Mutations in a nanobody designed against a Trichoderma cyanovirin-N domain-containing protein

Target sequence: MKFSTTQLLATLGFASYVAADFHVLTGPCSIAPGWGGSLEDYAVACPSNYYNCNCMLNGDRAGHVISGQTPRYGIHNTGSNYFELSGMCGVGNMNFYLQGDGTWLFYIAGGDGTVQGQCWPGDNSIKDCNAFSAACSLSNILVCYSYICEP

Starting nanobody, numbered sequentially along the chain: QVQLQESGGGLVQAGGSLRLSCTTSGLPSYINVLSWFRQAPGEEREFVGAIVRRGGGTDYADSVKGRFTISRDNAKNTFYLQMNSLKTEDTAVYYCAAAVFLLEYKESDFKYWGQGTQVTVSS

A model of the two together, with the target as the first chain:
């Protein structure tokens, strides 16, 4: 049985979505470059309606990886099939599982097993963000559809 | 669970010195900035200074540059505010805080906060 992306979402209990709910971005950050700093891998999730450097570097609505591995810039399949984000948009932590079609399904951690949404590979567009202690080059690696961050 | 706990506040005469401590536990690895804020009665919290968690970078509000120094002891999970040449204007509740990165130098940059410690500078 074949379904379009919209039909698959509806079959799995997803409502039709007008636009992406949030994005996952990864990339290197130079931390404290003038003070003997380091190059750090960084991953962050930002709501589509808060898709800017304030979220990506320090937003109170941002999600951060607390276990597992996301896809990385330039590598959509890192060999990991799982990652967990810290709570974002007022919900608890979320678990993400790689599917056979290359998408990711996600769930509220410790929840009832209800699928909360689904993510596709992003367009790898880059956001450059600068702060006091960091310069980051973050790639849009996943585009996620759900109602987690919508008002 | 993340905890930040300030200590070392108290009463000091103008021109004196005081060292505050902030002991941290459970900070996630993506937290990169440790900072001090202060709040005088009837005022908003204001940025005092920050230190990069891993590295040597610091930054300070203009009102405290040259008088206050932030340092850390990673083995003790503690960072410090050394306050010298204290003025009555430095009287406030002092808070330690932690952030992913420091962007606007405002309360909204910071995810984790301590409960505060009172510093009172008498003339």

All structures and binding effects here are computed predictions, not experimental measurements.

1. The first design has serine in place of Val100 and alanine in place of Leu103, both in CDR3. The starting nanobody has no reliable pose, so neither original residue has known contacts. The pair is predicted to be deleterious. Both mutations remove hydrophobic surface, but the variant is also unplaced and offers no structural explanation.

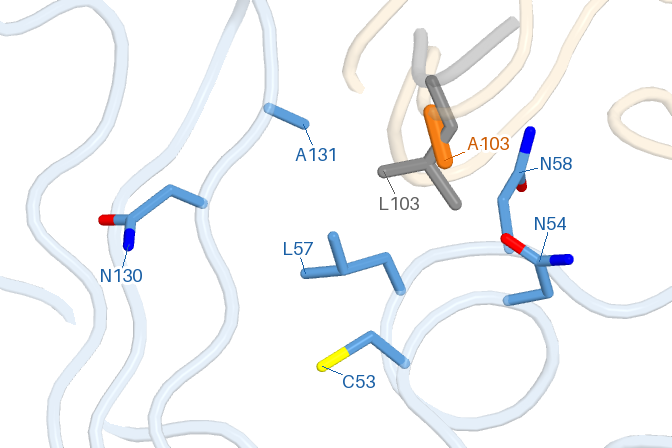
Alanine in place of Leu103 near target Leu57, Asn58 and Ala131, with the old side chain gray, the new one orange and target residues blue. Each close-up shows one of several predicted models, with close polar atoms joined by dashes; a bond that most other predictions lack is treated as absent in the text.

2. CDR1 receives alanine in place of Tyr30, whose partners are likewise undefined. The calculation disfavors the mutation. The pose remains uncertain, so any role for the lost ring is conjecture.

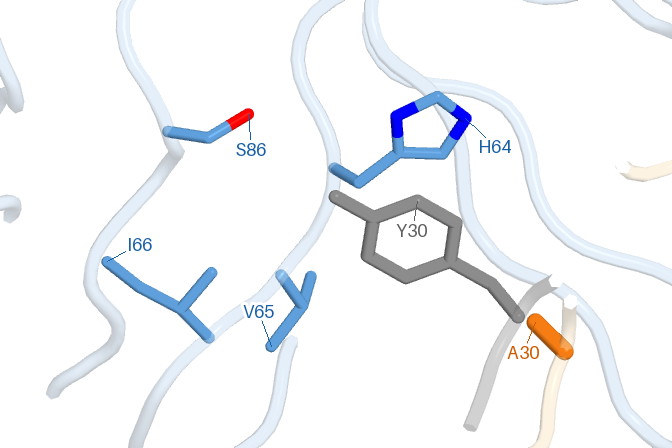
Alanine in place of Tyr30, with target His64 and Ile66.

3. This design combines histidine in place of Phe101 with methionine in place of Lys111, at CDR3 positions without assignable contacts. A loss is predicted. One ring becomes more polar and a positive charge disappears, but no dependable pose shows which matters.

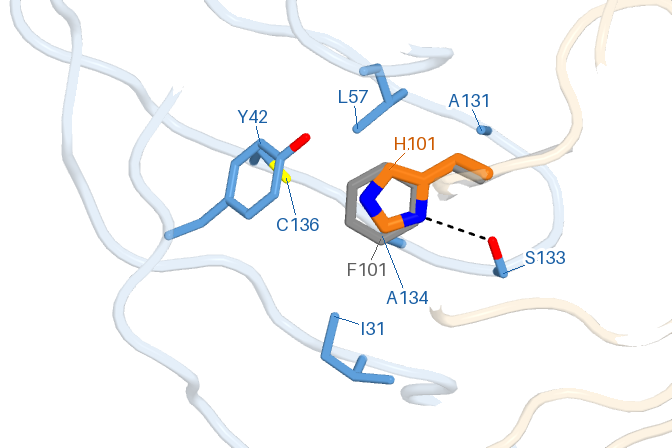
Histidine in place of Phe101, with target Ile31, Tyr42 and Leu57.

4. Histidine in place of Phe101 now accompanies glycine in place of Asp59 in CDR2, again with no established contacts. The combination is expected to hurt, and the binding mode stays unresolved. Histidine is common to this design and the previous one, but is not tested alone.

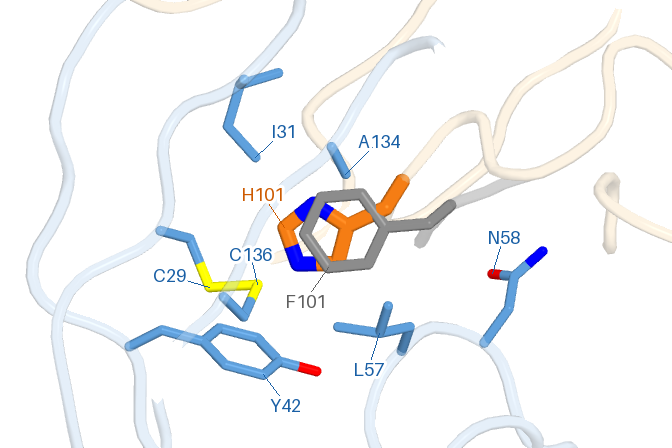
Histidine in place of Phe101, with target Cys29, Tyr42 and Leu57.

5. CDR3 takes proline in place of Leu102 and aspartate in place of Tyr105, neither original residue having defined partners. A large gain is predicted, and this design replaces the start as the current lead. A credible pose emerges: Pro102 rests against target Phe132 and Ser133, its backbone hydrogen-bonding to Ser133, while Asp105 also meets Phe132. Proline may hold the loop in a suitable shape, although the two contributions cannot be separated.

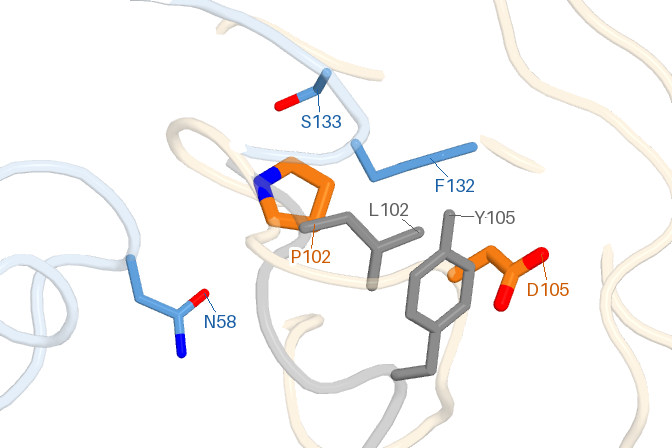
Proline in place of Leu102 and aspartate in place of Tyr105, with target Phe132 and Ser133.

6. The next mutation is tyrosine in place of Phe101. The phenylalanine lies among target Cys29, Ile31, Leu39, Tyr42, Leu57, Ala134 and Cys136, with a main-chain hydrogen bond to Leu57. The change is predicted to be beneficial and joins the current lead. Tyrosine keeps these contacts except Leu39, and the backbone of binder Leu103 gains a hydrogen bond to target Asn58. An aromatic ring suits this largely hydrophobic patch, but the hydroxyl has no evident partner to explain the gain.

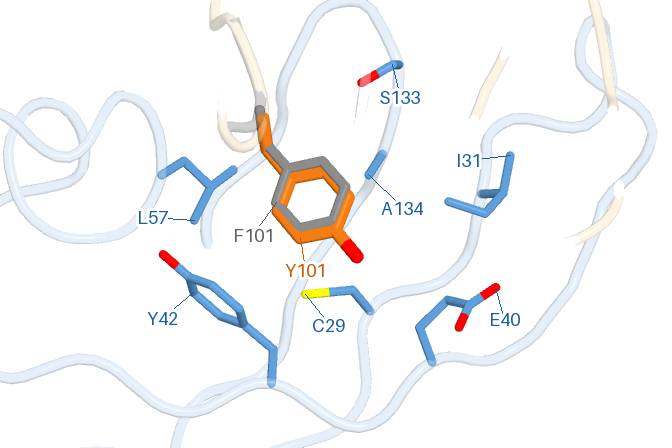
Tyrosine in place of Phe101, with target Ile31, Tyr42, Leu57 and Ala134.

7. Here the binder has aspartate in place of Gly57 and valine in place of Leu103. The glycine, in CDR2, grazes target Trp35; the leucine covers target Ala131 and helix residues Cys53, Asn54, Leu57 and Asn58. The calculation strongly disfavors the pair. Asp57 lies against Trp35, while Val103 loses Cys53, Asn54, Leu57 and the backbone hydrogen bond to Asn58. Valine is probably too short to span the helix, though a charge beside tryptophan may also cost something.

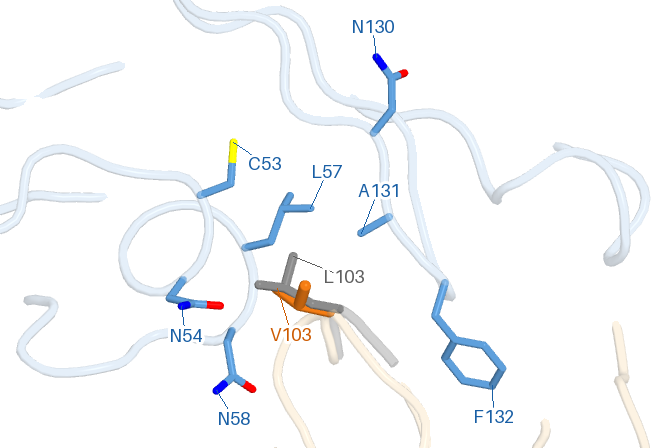
Valine in place of Leu103, with target Cys53, Asn54, Leu57 and Asn58.

8. Threonine in place of Val52 is paired with phenylalanine in place of Glu104. The valine, in CDR2, contacts target Trp35, and the glutamate only brushes target Phe132. The result is a large predicted loss. The binder can no longer be placed reliably, so the cause is uncertain: either a hydroxyl beside Trp35 or added bulk in CDR3 could be responsible.

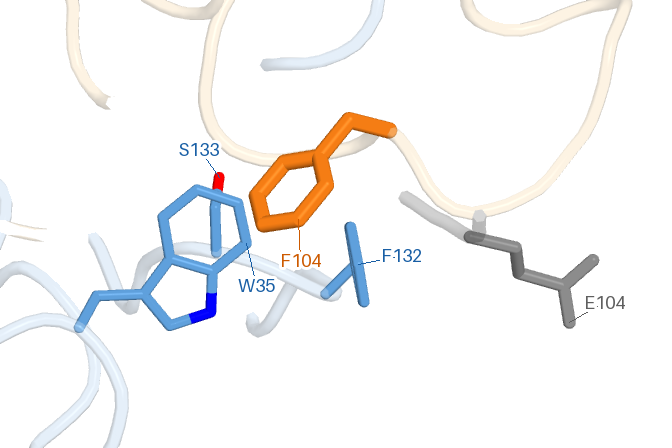
Phenylalanine in place of Glu104, overlaid on the earlier design's pose, with target Trp35, Phe132 and Ser133.

9. This design carries methionine in place of Asn32, a CDR1 residue without persistent target contact, and phenylalanine in place of Gly57, which skims target Trp35. Together they are expected to hurt. Met32 still finds no steady partner, and Phe57 reaches target Ala32. Binder Ala50, Val52 and Asp59 all lose Trp35, with Ala50 and Asp59 meeting target Phe132 instead. The new ring may disturb how CDR2 cradles the tryptophan.

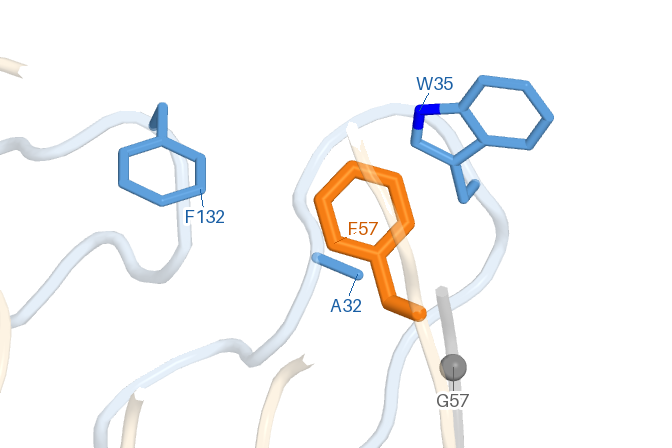
Phenylalanine in place of Gly57, with target Ala32, Trp35 and Phe132.

10. The mutations are serine in place of Asp59, which touches target Trp35, and proline in place of Asp105, which touches target Phe132. The calculation favors them, and both enter the current lead. Each new residue keeps its predecessor's partner. Removing negative charges from beside aromatic rings plausibly eases burial, and proline may stiffen CDR3, but neither mutation can be credited alone.

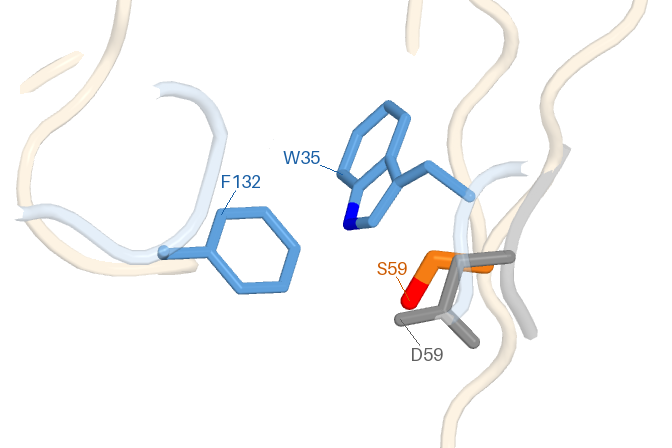
Serine in place of Asp59, with target Trp35 and Phe132.

11. CDR2 receives leucine in place of both Gly57 and Thr58, whose backbones hydrogen-bond to that of target Trp35 in the current lead. The pair is predicted to be roughly neutral and is not retained. Those bonds vanish, as does Trp35 packing by binder Val33, Ala50 and Val52. Binder Leu58 instead meets target Ala32, Phe132 and Ser133, while Tyr101 gains a main-chain bond to target Asn58 and Pro102 contacts Phe132. The new contacts appear to offset the lost ones.

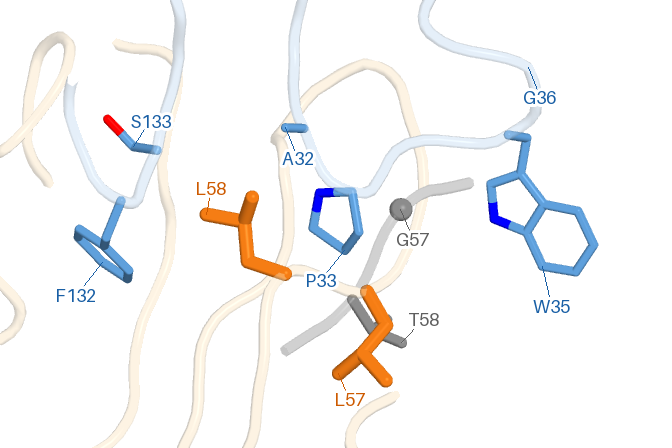
Leucine in place of Gly57 and Thr58, with target Ala32, Trp35, Phe132 and Ser133.

12. CDR3 is given glutamate in place of Val100 and histidine in place of Glu104. The valine nestles against target Tyr42, Asn58 and His64, whereas the glutamate makes marginal contact with Phe132. This is predicted to be strongly deleterious. The pose shifts, leaving Glu100 without a steady partner and His104 just grazing target Asn58 and Ser133. Binder Tyr30 loses target Ile66, and Val33 and Gly57 lose their interactions with Trp35. A charge at a packed position is a likely cause, though histidine may contribute.

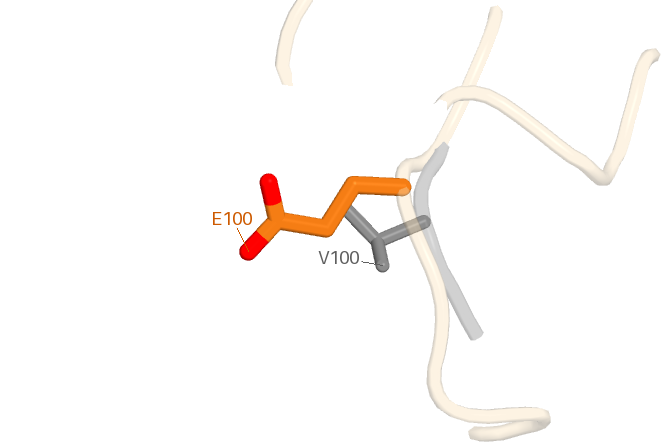
Glutamate in place of Val100, with the old binder overlaid on the new pose and no target residue near enough to draw.

13. This design has leucine in place of Tyr30, which lies on target His64 and Ile66, and phenylalanine in place of Leu103, which spans the target helix and Ala131. A large loss is predicted. Leu30 retains only His64, while Phe103 keeps leucine's partners. Binder Pro102 gains target Phe132, but Val100 loses His64 and the salt bridge from Lys111 to target Asp60 breaks. Shorter reach at position 30, crowding at 103, or both may be responsible.

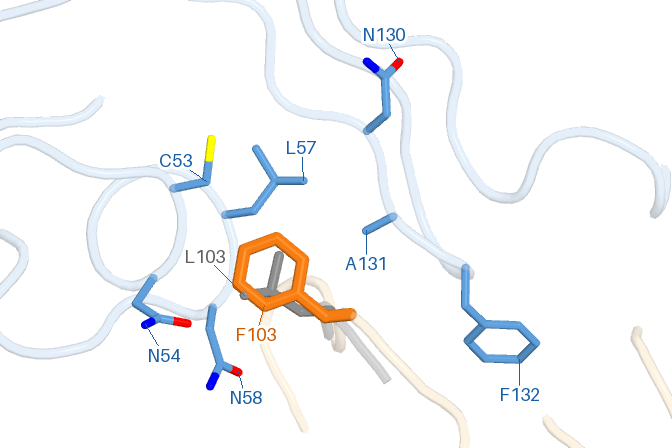
Phenylalanine in place of Leu103, with target Cys53, Asn54, Leu57 and Ala131.

14. Tyrosine in place of Pro105, which sits against target Phe132, restores the starting residue. The reversion is expected to hurt. Tyrosine keeps Phe132, reaches Trp35 and hydrogen-bonds to Ser133, and binder Arg54 meets target Glu40. However, binder Tyr30, Val33 and framework Phe47 lose target Ile66, Trp35 and Phe132, respectively. The larger side chain seems to gain its contacts at the expense of the surrounding fit.

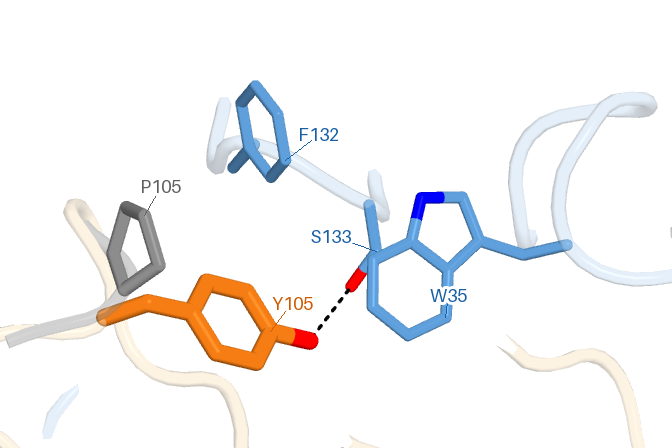
Tyrosine in place of Pro105, with target Trp35, Phe132 and Ser133.

15. The sole mutation is alanine in place of Pro102, which both packs against and hydrogen-bonds to target Ser133. It is strongly disfavored by the calculation. Alanine keeps that bond and adds main-chain bonds to Phe132 and Ser133, but loses the packing. Binder Val33 also leaves target Trp35, and the Lys111 salt bridge disappears. This suggests that proline's ring and backbone restraint matter more than extra hydrogen bonds.

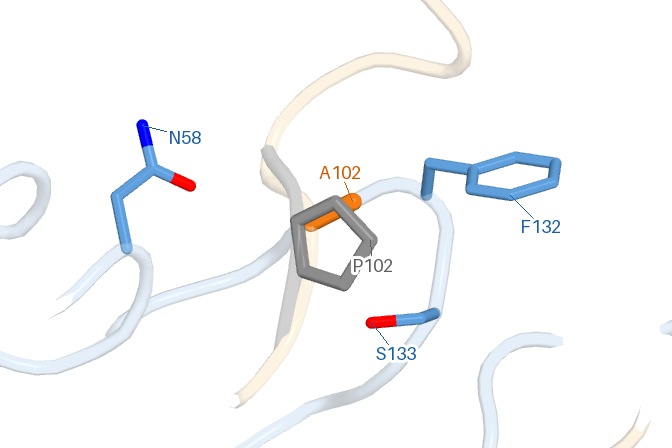
Alanine in place of Pro102, with target Asn58, Phe132 and Ser133.

16. Tyrosine in place of Thr58 is combined with serine in place of Asp109. The threonine backbone bonds to target Trp35, and the CDR3 aspartate contacts and hydrogen-bonds to target Asn58. The predicted effect is about neutral, so the current lead stands. Both hydrogen bonds survive, suggesting that neither requires the original side chain. Pro102 gains a main-chain bond to target Ser133, while Gly57 loses its bond to Trp35, Tyr101 loses Cys136, and position 109 no longer packs against Asn58.

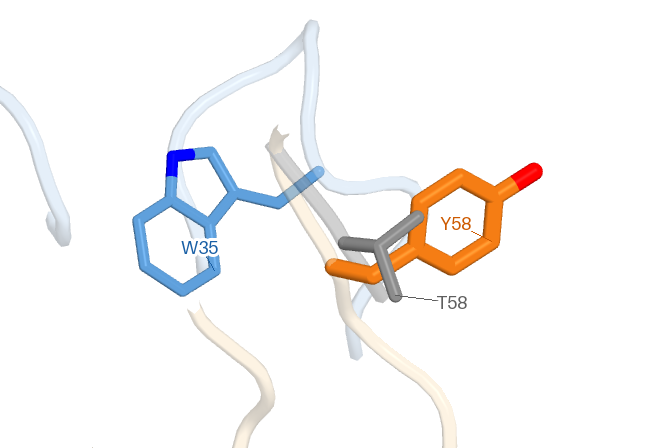
Tyrosine in place of Thr58, with target Trp35.

Design 10 is the best overall, with a confidently modelled interface and a large predicted gain over the start. It carries serine in place of Asp59, tyrosine in place of Phe101, and proline in place of both Leu102 and Tyr105.

Final sequence: QVQLQESGGGLVQAGGSLRLSCTTSGLPSYINVLSWFRQAPGEEREFVGAIVRRGGGTSYADSVKGRFTISRDNAKNTFYLQMNSLKTEDTAVYYCAAAVYPLEPKESDFKYWGQGTQVTVSS

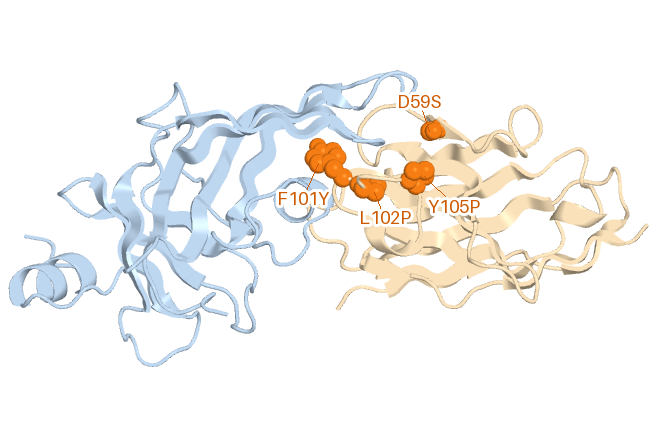
The final complex, with the target pale blue, the binder pale orange and side chains that differ from the start as orange spheres.

Against this target, the predictions favor a hydrophobic, conformationally restrained CDR3. Binder position 101 suits an aromatic ring, preferably tyrosine, against target Tyr42, Leu57 and Ala134. Proline is favored over alanine at 102 and over tyrosine at 105, beside target Ser133 and Phe132. Evidence from paired mutations also supports valine at 100, leucine at 103 on the target helix, and tyrosine at 30 on target His64 and Ile66.

Target Trp35 anchors a second patch, modelled against the small, uncharged binder residues Val33, Ala50, Val52 and Ser59 and the backbone of Gly57 and Thr58. At the edge, binder Asp109 bonds to target Asn58 and Lys111 pairs with target Asp60. Positions 58 and 109 appear tolerant. The calculations caution against charge at packed positions, resizing Leu103, and bulky residues that add local contacts while loosening the fit elsewhere.